The target is the cytochrome c oxidase copper chaperone Cox17 from Schizosaccharomyces.

Target sequence: MSEKMPASDASAVQQPEQEEKPKPCCACPETRKARDACLLESKNGPIECAKLIEAHRKCMAQYGYEV

Starting nanobody, numbered sequentially along the chain: QVQLQESGGGLVQTGGSLRLSCKASGRGFSKYSVAWSRQAPGKQREFVASIISRLGITYYSGSVKGRFTVSRDNAKETVYLQMNDLKPEDSAVYYCAAELGYYSARNLDFMEYWGRGTQVTVSS

Predicted structure:
């Protein structure tokens, strides 16, 4: 199911009843992969990868996950 | 990517000790936070202990605190779980798991990589 997108949104868009969230191991795969790649290659990951760590943290926070 | 293999399980009498090893293949294992979990038949998997990668901070579940010690040897790319004063309730398959983040090593739902497990059986 690709997205869909909607360029033309109805203003009364019904949020899906799904409060389902992806599992924490699998949520935010793009920011997780970017963070992990930087952390594996850096010598001082918390400093050198800080922006990527924060991006992943912000994405995870949208699902209520504190990382 | 990392692949994990546990070893050191076996049969031991109540009060005895075992040391489990979690050996990694792949690269950069010293950068991963590692958690130990266990699962007995018919029960949910539970957190046992963890060690946060570069910080070295450790966490223990209440049921094992004071009896189990987690440690790591980065030169051998191995994390250990020393289990002392073992009780029949500690019998389970023990799994190690790894994740590169600094904050999720106590919540098993965040762990991305998992080993195949090693059986620990404590007889009375």
């Amino acid at each position: 199911m690709s997205e869909k997108m909607p360029a033309s949104d109805a203003s009364a868009v019904q949020q899906p009843e799904q409060e389902e969230k992806p599992k924490p191991c699998c949520a935010c795969p793009e920011t997780r992969k970017a963070r992990d790649a930087c952390l594996l290659e850096s010598k001082n990951g918390p400093i050198e990868c800080a922006k990527l760590i924060e991006a992943h943290r912000k994405c995870m926070a949208q699902y209520g996950y504190e990382v | 990517q990392v692949q994990l293999q546990e070893s050191g399980g076996g049969l031991v009498q109540t009060g005895g000790s075992l040391r489990l090893s979690c050996k990694a293949s792949g690269r950069g294992f010293s950068k991963y936070s590692v958690a130990w979990s266990r699962q007995a038949p018919g029960k949910q998997r539970e957190f046992v202990a963890s060690i946060i990668s570069r910080l070295g901070i450790t966490y223990y579940s209440g049921s094992v605190k004071g009896r189990f010690t987690v440690s790591r040897d980065n030169a051998k790319e191995t994390v250990y779980l020393q289990m002392n004063d073992l009780k029949p309730e500690d019998s389970a398959v023990y799994y190690c798991a790894a994740e590169l983040g600094y904050y999720s090593a106590r919540n098993l739902d965040f762990m991305e990589y998992w080993g195949r497990g090693t059986q620990v059986t404590v007889s009375s």

Every structure and binding outcome described here is computed, not measured.

## Variant 1: Y102->L/Y103->F

These CDR3 tyrosines only graze the target, Y102 at P46 and Y103 at V67. If Y102->L/Y103->F is introduced, binding is predicted to stay about the same, and the starting design remains the running best. The variant cannot be placed reliably, so its contacts are unknown, but neither tyrosine appears essential at this stage.

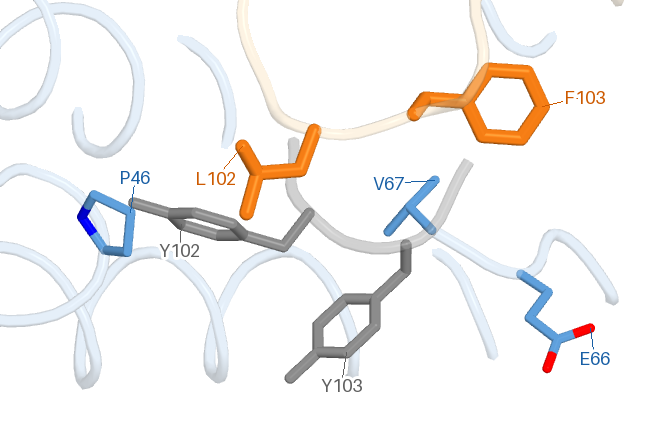
Y102->L/Y103->F near target P46, E66 and V67, with old side chains gray, new ones orange and target residues blue. Only one of the repeated predictions is pictured each time, with dashes for its possible hydrogen bonds; the text counts only contacts that most of the models share.

## Variant 2: I52->E/L55->G

Neither I52 nor L55, both in CDR2, touches the target consistently. Under I52->E/L55->G, predicted affinity holds steady, and the mutations are not kept. No dependable pose emerges, though the indifference to such different side chains suggests that these positions lie outside the interface.

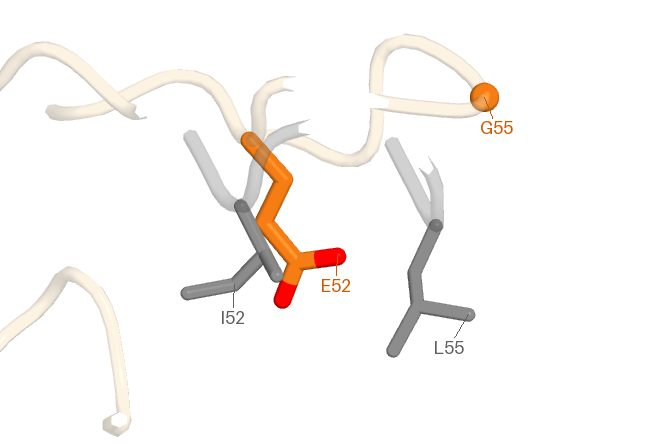
I52->E/L55->G, with no target residue close enough to draw.

## Variant 3: G28->R/E112->Y

In CDR1, G28 brushes target L40. In CDR3, E112 forms a salt bridge with target R32 but also sits near the like charge of D36. What happens to predicted binding with G28->R/E112->Y is that it goes up, making this the running best.

R28 lies against target L40, hydrogen-bonds to its backbone and forms a salt bridge with E41, while Y112 rests on target R32. Hydrogen bonds from binder K31 and R54 to the backbone of target L40 and L39, respectively, are lost. The added CDR1 contacts, relief of charge repulsion at 112, or both may outweigh those losses.

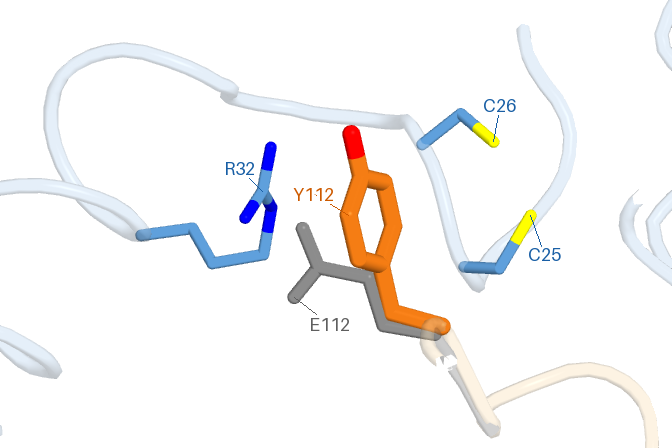
E112->Y near target C25, C26 and R32, with the old binder laid onto the new pose.

## Variant 4: K31->V/Y113->H

K31 in CDR1 hydrogen-bonds to the backbone of target L39 and S42 and lies along L40; Y113 in CDR3 skims target D36. Modelled binding under K31->V/Y113->H is impaired, so the running best stands.

V31 hardly reaches target L40, and H113 makes no lasting contact. Binder R28 gains a hydrogen bond to the target's S42 backbone but loses its salt bridge with E41. Valine has neither lysine's reach nor its amino group, a likely cost, although position 113 may contribute.

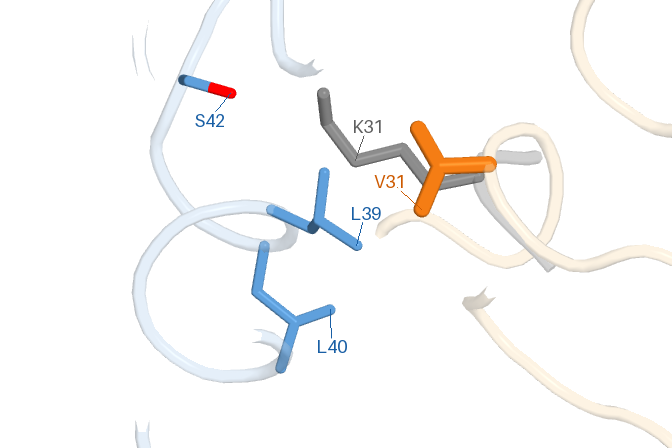
K31->V beside target L39, L40 and S42.

## Variant 5: K31->Y/G101->P

Binder K31 engages target L39, L40 and S42, while G101 in CDR3 just reaches target R35. If K31->Y/G101->P is introduced, binding is expected to weaken, and neither mutation is kept.

Y31 still leans on target L40 and P101 settles against R35, but the lysine's hydrogen bonds are gone. Binder R28 also loses its salt bridge with target E41, and binder Y103 its packing against V67. Nonpolar contact alone seems insufficient at 31, though proline could also strain CDR3.

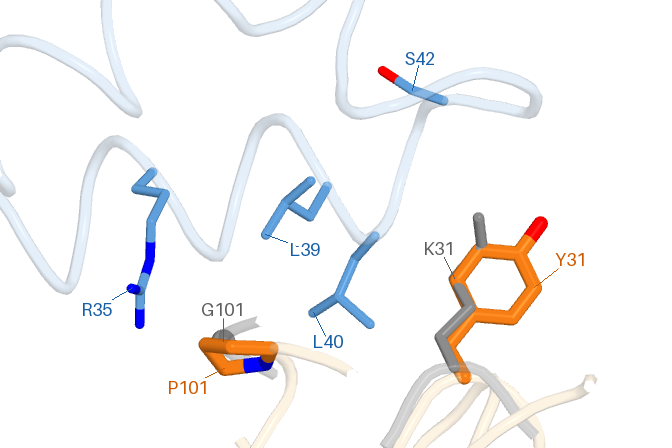
K31->Y/G101->P with target R35, L39, L40 and S42.

## Variant 6: R28->Q/F110->L

Binder R28 holds target L40 and E41, and F110 in CDR3 nestles among target P24, M60, Y65 and V67. Under R28->Q/F110->L, computed affinity goes down, leaving the running best unchanged.

There is no trustworthy pose to inspect. Glutamine cannot form a salt bridge, and leucine offers a hydrophobic patch less surface than a ring does, so either could be responsible.

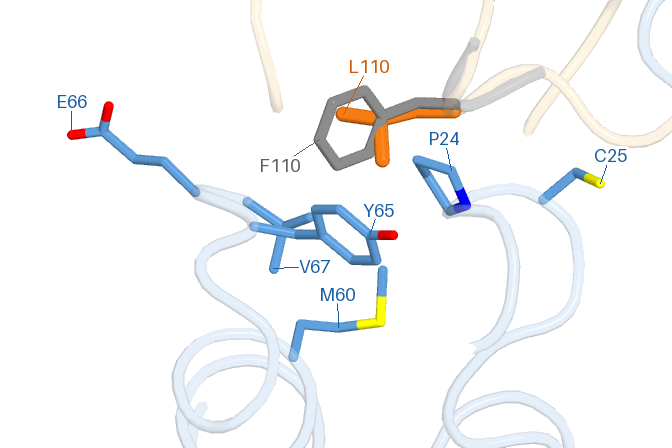
F110->L among target P24, M60, Y65 and V67.

## Variant 7: R28->G/Y112->S

Here binder R28, in contact with target L40 and E41, changes alongside Y112, which rests on target R32. With R28->G/Y112->S, what happens to predicted binding is that it goes down, and the pair is dropped.

The binder's placement is uncertain. Both mutations strip away large contacting side chains, which plausibly leaves too little surface against the target.

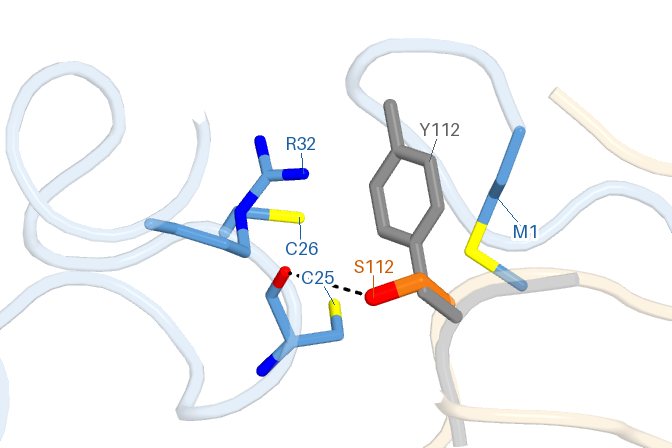
Y112->S near target C25, C26 and R32.

## Variant 8: F110->Y/M111->I

Binder F110 occupies the target's P24, M60, Y65 and V67 patch, and its neighbour M111 grazes target C25. Predicted binding under F110->Y/M111->I is improved, and both mutations join the running best.

Y110 meets the same residues, and I111 is still marginal at target C25, so the contacts do not explain the gain. Tyrosine may suit a partly exposed site, or the branched isoleucine may steady the loop.

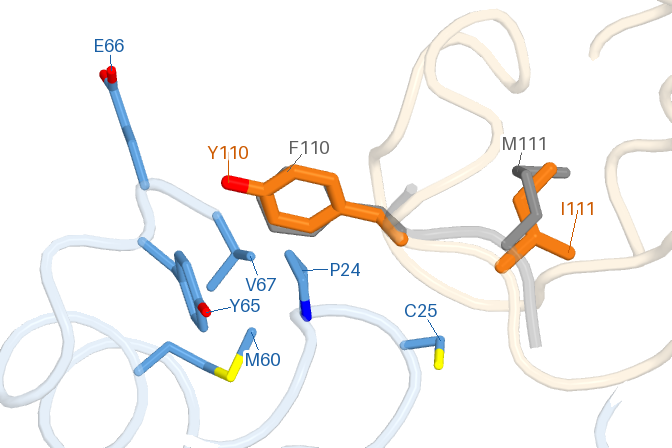
F110->Y/M111->I with target P24, C25, M60, Y65 and V67.

## Variant 9: Y110->I/Y113->R

Binder Y110 covers that hydrophobic patch, whereas Y113 has only glancing contact with target R32 and D36. If Y110->I/Y113->R is introduced, binding is predicted to weaken greatly, so variant 8 remains the running best.

No reliable pose results. Losing the ring is the likelier cause given its broad contact, but an arginine near target R32 could add repulsion.

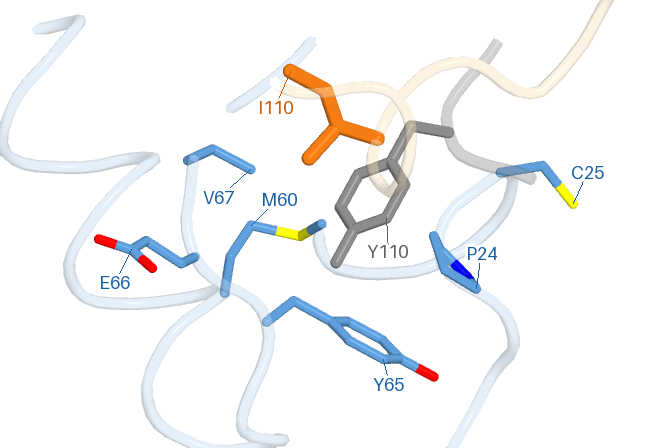
Y110->I among target P24, M60, Y65 and V67.

## Variant 10: R28->G/Y112->S

This pair recurs on the newer running best, where binder R28 still holds target L40 and E41, and Y112 lies against target C26 and R32. Under R28->G/Y112->S, predicted affinity goes down sharply, and the pair is discarded.

G28 scarcely meets target L40, and S112 hydrogen-bonds to the backbone of target C25. That bond apparently cannot make up for the lost arginine contacts and aromatic packing.

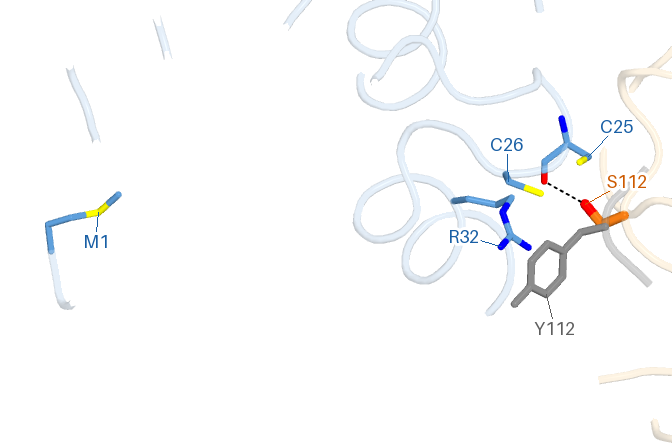
Y112->S beside target C25, C26 and R32.

## Variant 11: Y32->F/Y110->I/Y112->W

Y32 in CDR1 presses against target L40, binder Y110 against the hydrophobic patch, and binder Y112 against C26 and R32. What happens to modelled binding with Y32->F/Y110->I/Y112->W is that it falls steeply; the running best is unchanged.

The new contacts cannot be assigned with confidence. Y110->I is shared with variant 9, making it the leading suspect, although the missing hydroxyl at 32 and the extra bulk at 112 are not cleared.

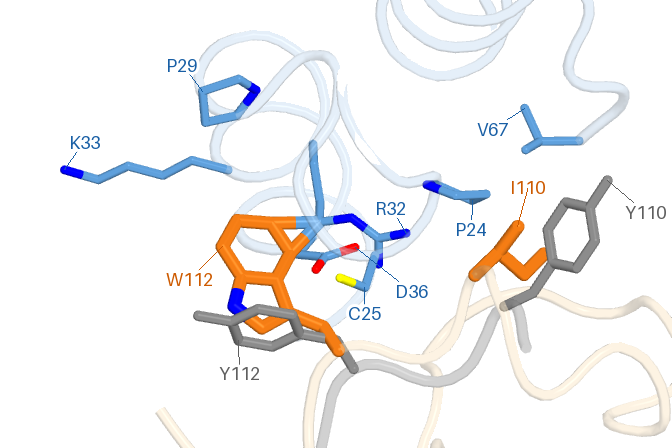
Y110->I/Y112->W near target P24, C25, R32, D36 and V67.

## Variant 12: E99->D/G101->T/D109->P

In CDR3, E99 forms a salt bridge with target R35 while close to the acidic D36. G101 brushes target R35 and L39, and D109 shares a backbone-to-backbone hydrogen bond with target C25. Computed binding under E99->D/G101->T/D109->P is improved, and all three mutations enter the running best.

D99 has no consistent contact, and T101 now lies against target R35. P109 keeps the backbone bond and adds packing against target P24, while binder L100 picks up target L39. Less repulsion, added packing and a stiffer loop are all plausible contributors.

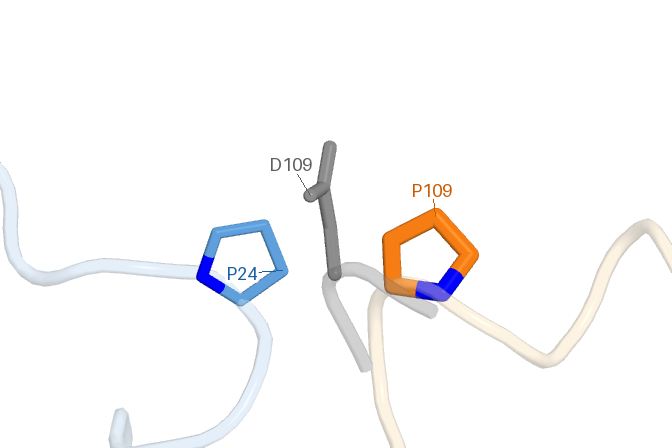
D109->P next to target P24.

## Variant 13: L100->V/R106->L

L100 in CDR3 sits against target D36, L39 and L40, while R106 in the same loop has no regular partner. If L100->V/R106->L is introduced, binding is expected to weaken greatly, so variant 12 stays the running best.

The binder adopts a different pose in which neither new residue holds the target. Valine is probably too short to fill leucine's place on the helix, though an indirect role for R106 remains possible.

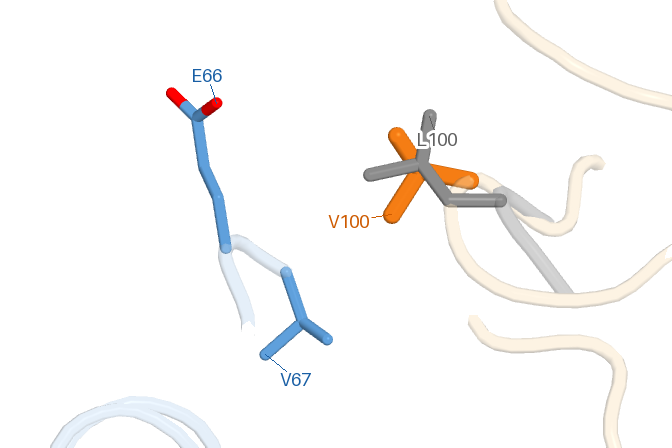
L100->V with target E66 and V67, the old binder laid onto the new pose.

## Variant 14: P109->D/Y110->K/I111->L

Binder P109 contacts target P24 and the C25 backbone, Y110 covers the hydrophobic patch, and I111 skims target C25. Under P109->D/Y110->K/I111->L, predicted affinity drops far below that of the running best, which stands.

The model finds no convincing placement. Putting charged side chains against a largely nonpolar surface is a likely penalty, perhaps compounded by the loss of proline's rigidity.

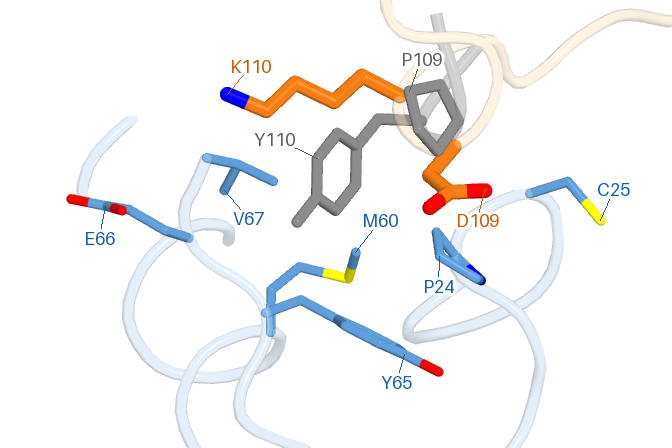
P109->D/Y110->K with target P24, C25, M60, Y65 and V67.

## Variant 15: Y112->A/Y113->E

Binder Y112 rests on target C26 and R32, while Y113 now has no persistent contact. With Y112->A/Y113->E, what happens to computed binding is that it goes down a long way, and neither mutation is carried forward.

The pose shifts: A112 meets target C25, E113 stays unengaged, and binder Y110 gains a hydrogen bond to the target's E66 backbone. Together with the serine variants, this suggests that the ring at 112 helps seat the binder.

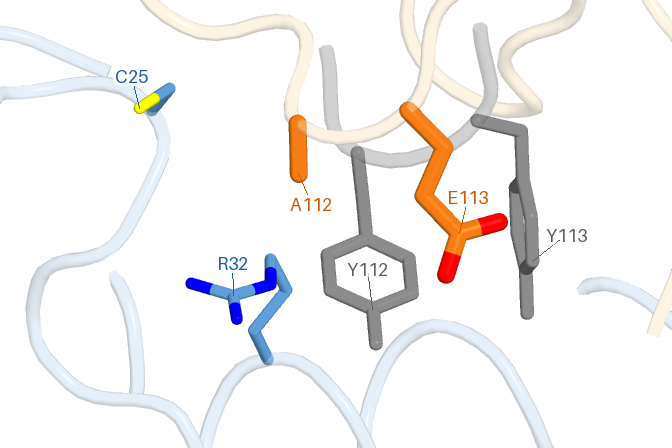
Y112->A/Y113->E near target C25 and R32, with the old binder laid onto the new pose.

## Variant 16: K31->S/R54->K/Y112->D

Binder K31 lies along target L40 and hydrogen-bonds to the backbone of L39, L40 and S42. R54 in CDR2 has no stable contact, and Y112 meets target C26 and R32. Predicted binding under K31->S/R54->K/Y112->D is severely impaired, so the running best holds.

Without a credible pose, the explanation rests on chemistry. Serine probably cannot reach the lysine's partners, and aspartate replaces a ring with negative charge that may repel target D36.

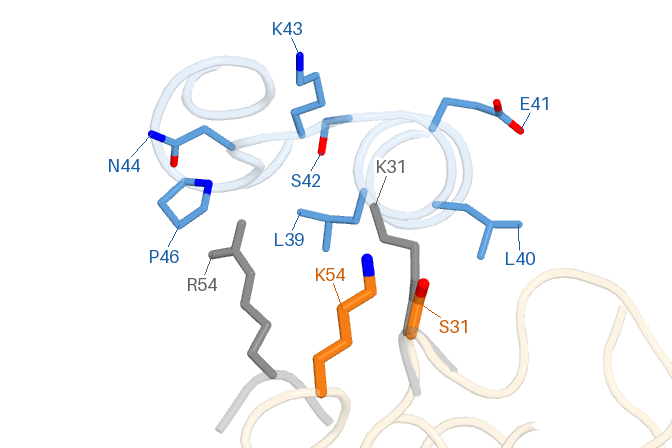
K31->S/R54->K near target L39, L40, E41 and S42, with the variant laid onto the earlier pose.

## Variant 17: K31->G/Y110->F

Binder K31 grips the target backbone around L40, and binder Y110 sits among P24, M60, Y65 and V67. If K31->G/Y110->F is introduced, binding is predicted to weaken greatly, and the variant is set aside.

Its pose is too uncertain to read. Phenylalanine occupies the patch in earlier designs, so removing the lysine side chain is plausibly the larger loss.

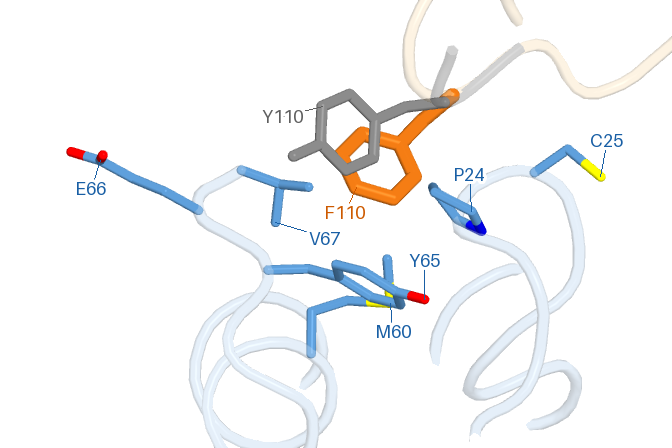
Y110->F among target P24, M60, Y65 and V67, with the variant laid onto the earlier pose.

## Variant 18: T101->G/P109->D/Y110->F

These mutations restore starting residues where binder T101 meets target R35, P109 meets target P24 and C25, and Y110 covers the hydrophobic patch. Under T101->G/P109->D/Y110->F, modelled affinity goes down, and the running best is retained.

G101 only grazes target R35 and L39, D109 and F110 keep their predecessors' contacts, and binder Y102 gains packing against target P46. Looser contact at R35 or a more flexible loop may be responsible. The decline is milder than in variant 17, which shares Y110->F, again pointing to K31 there.

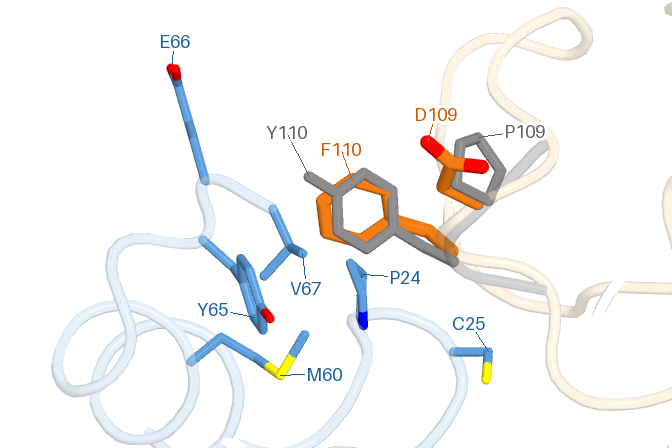
P109->D/Y110->F with target P24, C25, M60, Y65 and V67, the old binder laid onto the new pose.

## The overall best design

Variant 12 is the overall best, carrying G28->R/E99->D/G101->T/D109->P/F110->Y/M111->I/E112->Y. It is predicted to bind far better than the start, with moderate confidence in the interface.

Final sequence: QVQLQESGGGLVQTGGSLRLSCKASGRRFSKYSVAWSRQAPGKQREFVASIISRLGITYYSGSVKGRFTVSRDNAKETVYLQMNDLKPEDSAVYYCAADLTYYSARNLPYIYYWGRGTQVTVSS

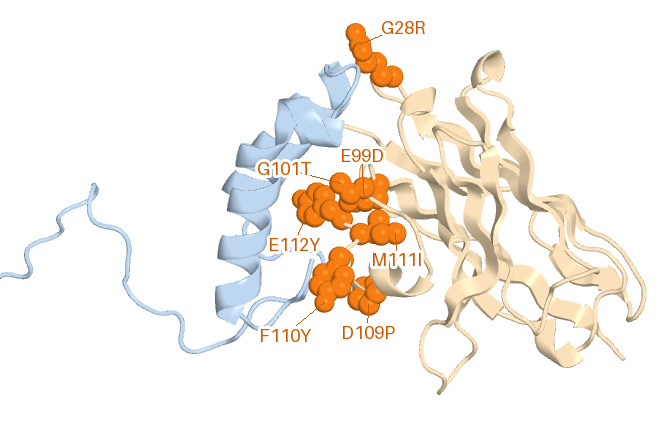
The final complex, with the target pale blue, the binder pale orange and side chains that differ from the start as orange spheres.

## What the target wants

The predictions favor a CDR1 that surrounds the end of the target helix at L40. Long, basic side chains suit this site: R28 and K31 lie against L40 and donate hydrogen bonds to the target backbone, R27 supplies the salt bridge to target E41 in the final design, and Y32 adds aromatic packing.

In CDR3, they favor packing over charge pairing. Leucine at 100 meets target D36, L39 and L40, threonine at 101 meets R35, and proline at 109 meets P24 while bonding to the C25 backbone. An aromatic ring at 110 covers target P24, M60, Y65 and V67, and tyrosine at 112 covers C26 and R32.

Because every variant combines mutations, these preferences are inferences. The predictions argue against replacing R28 or K31, shortening L100, putting aliphatic or charged residues at 110, and using small or acidic residues at 112.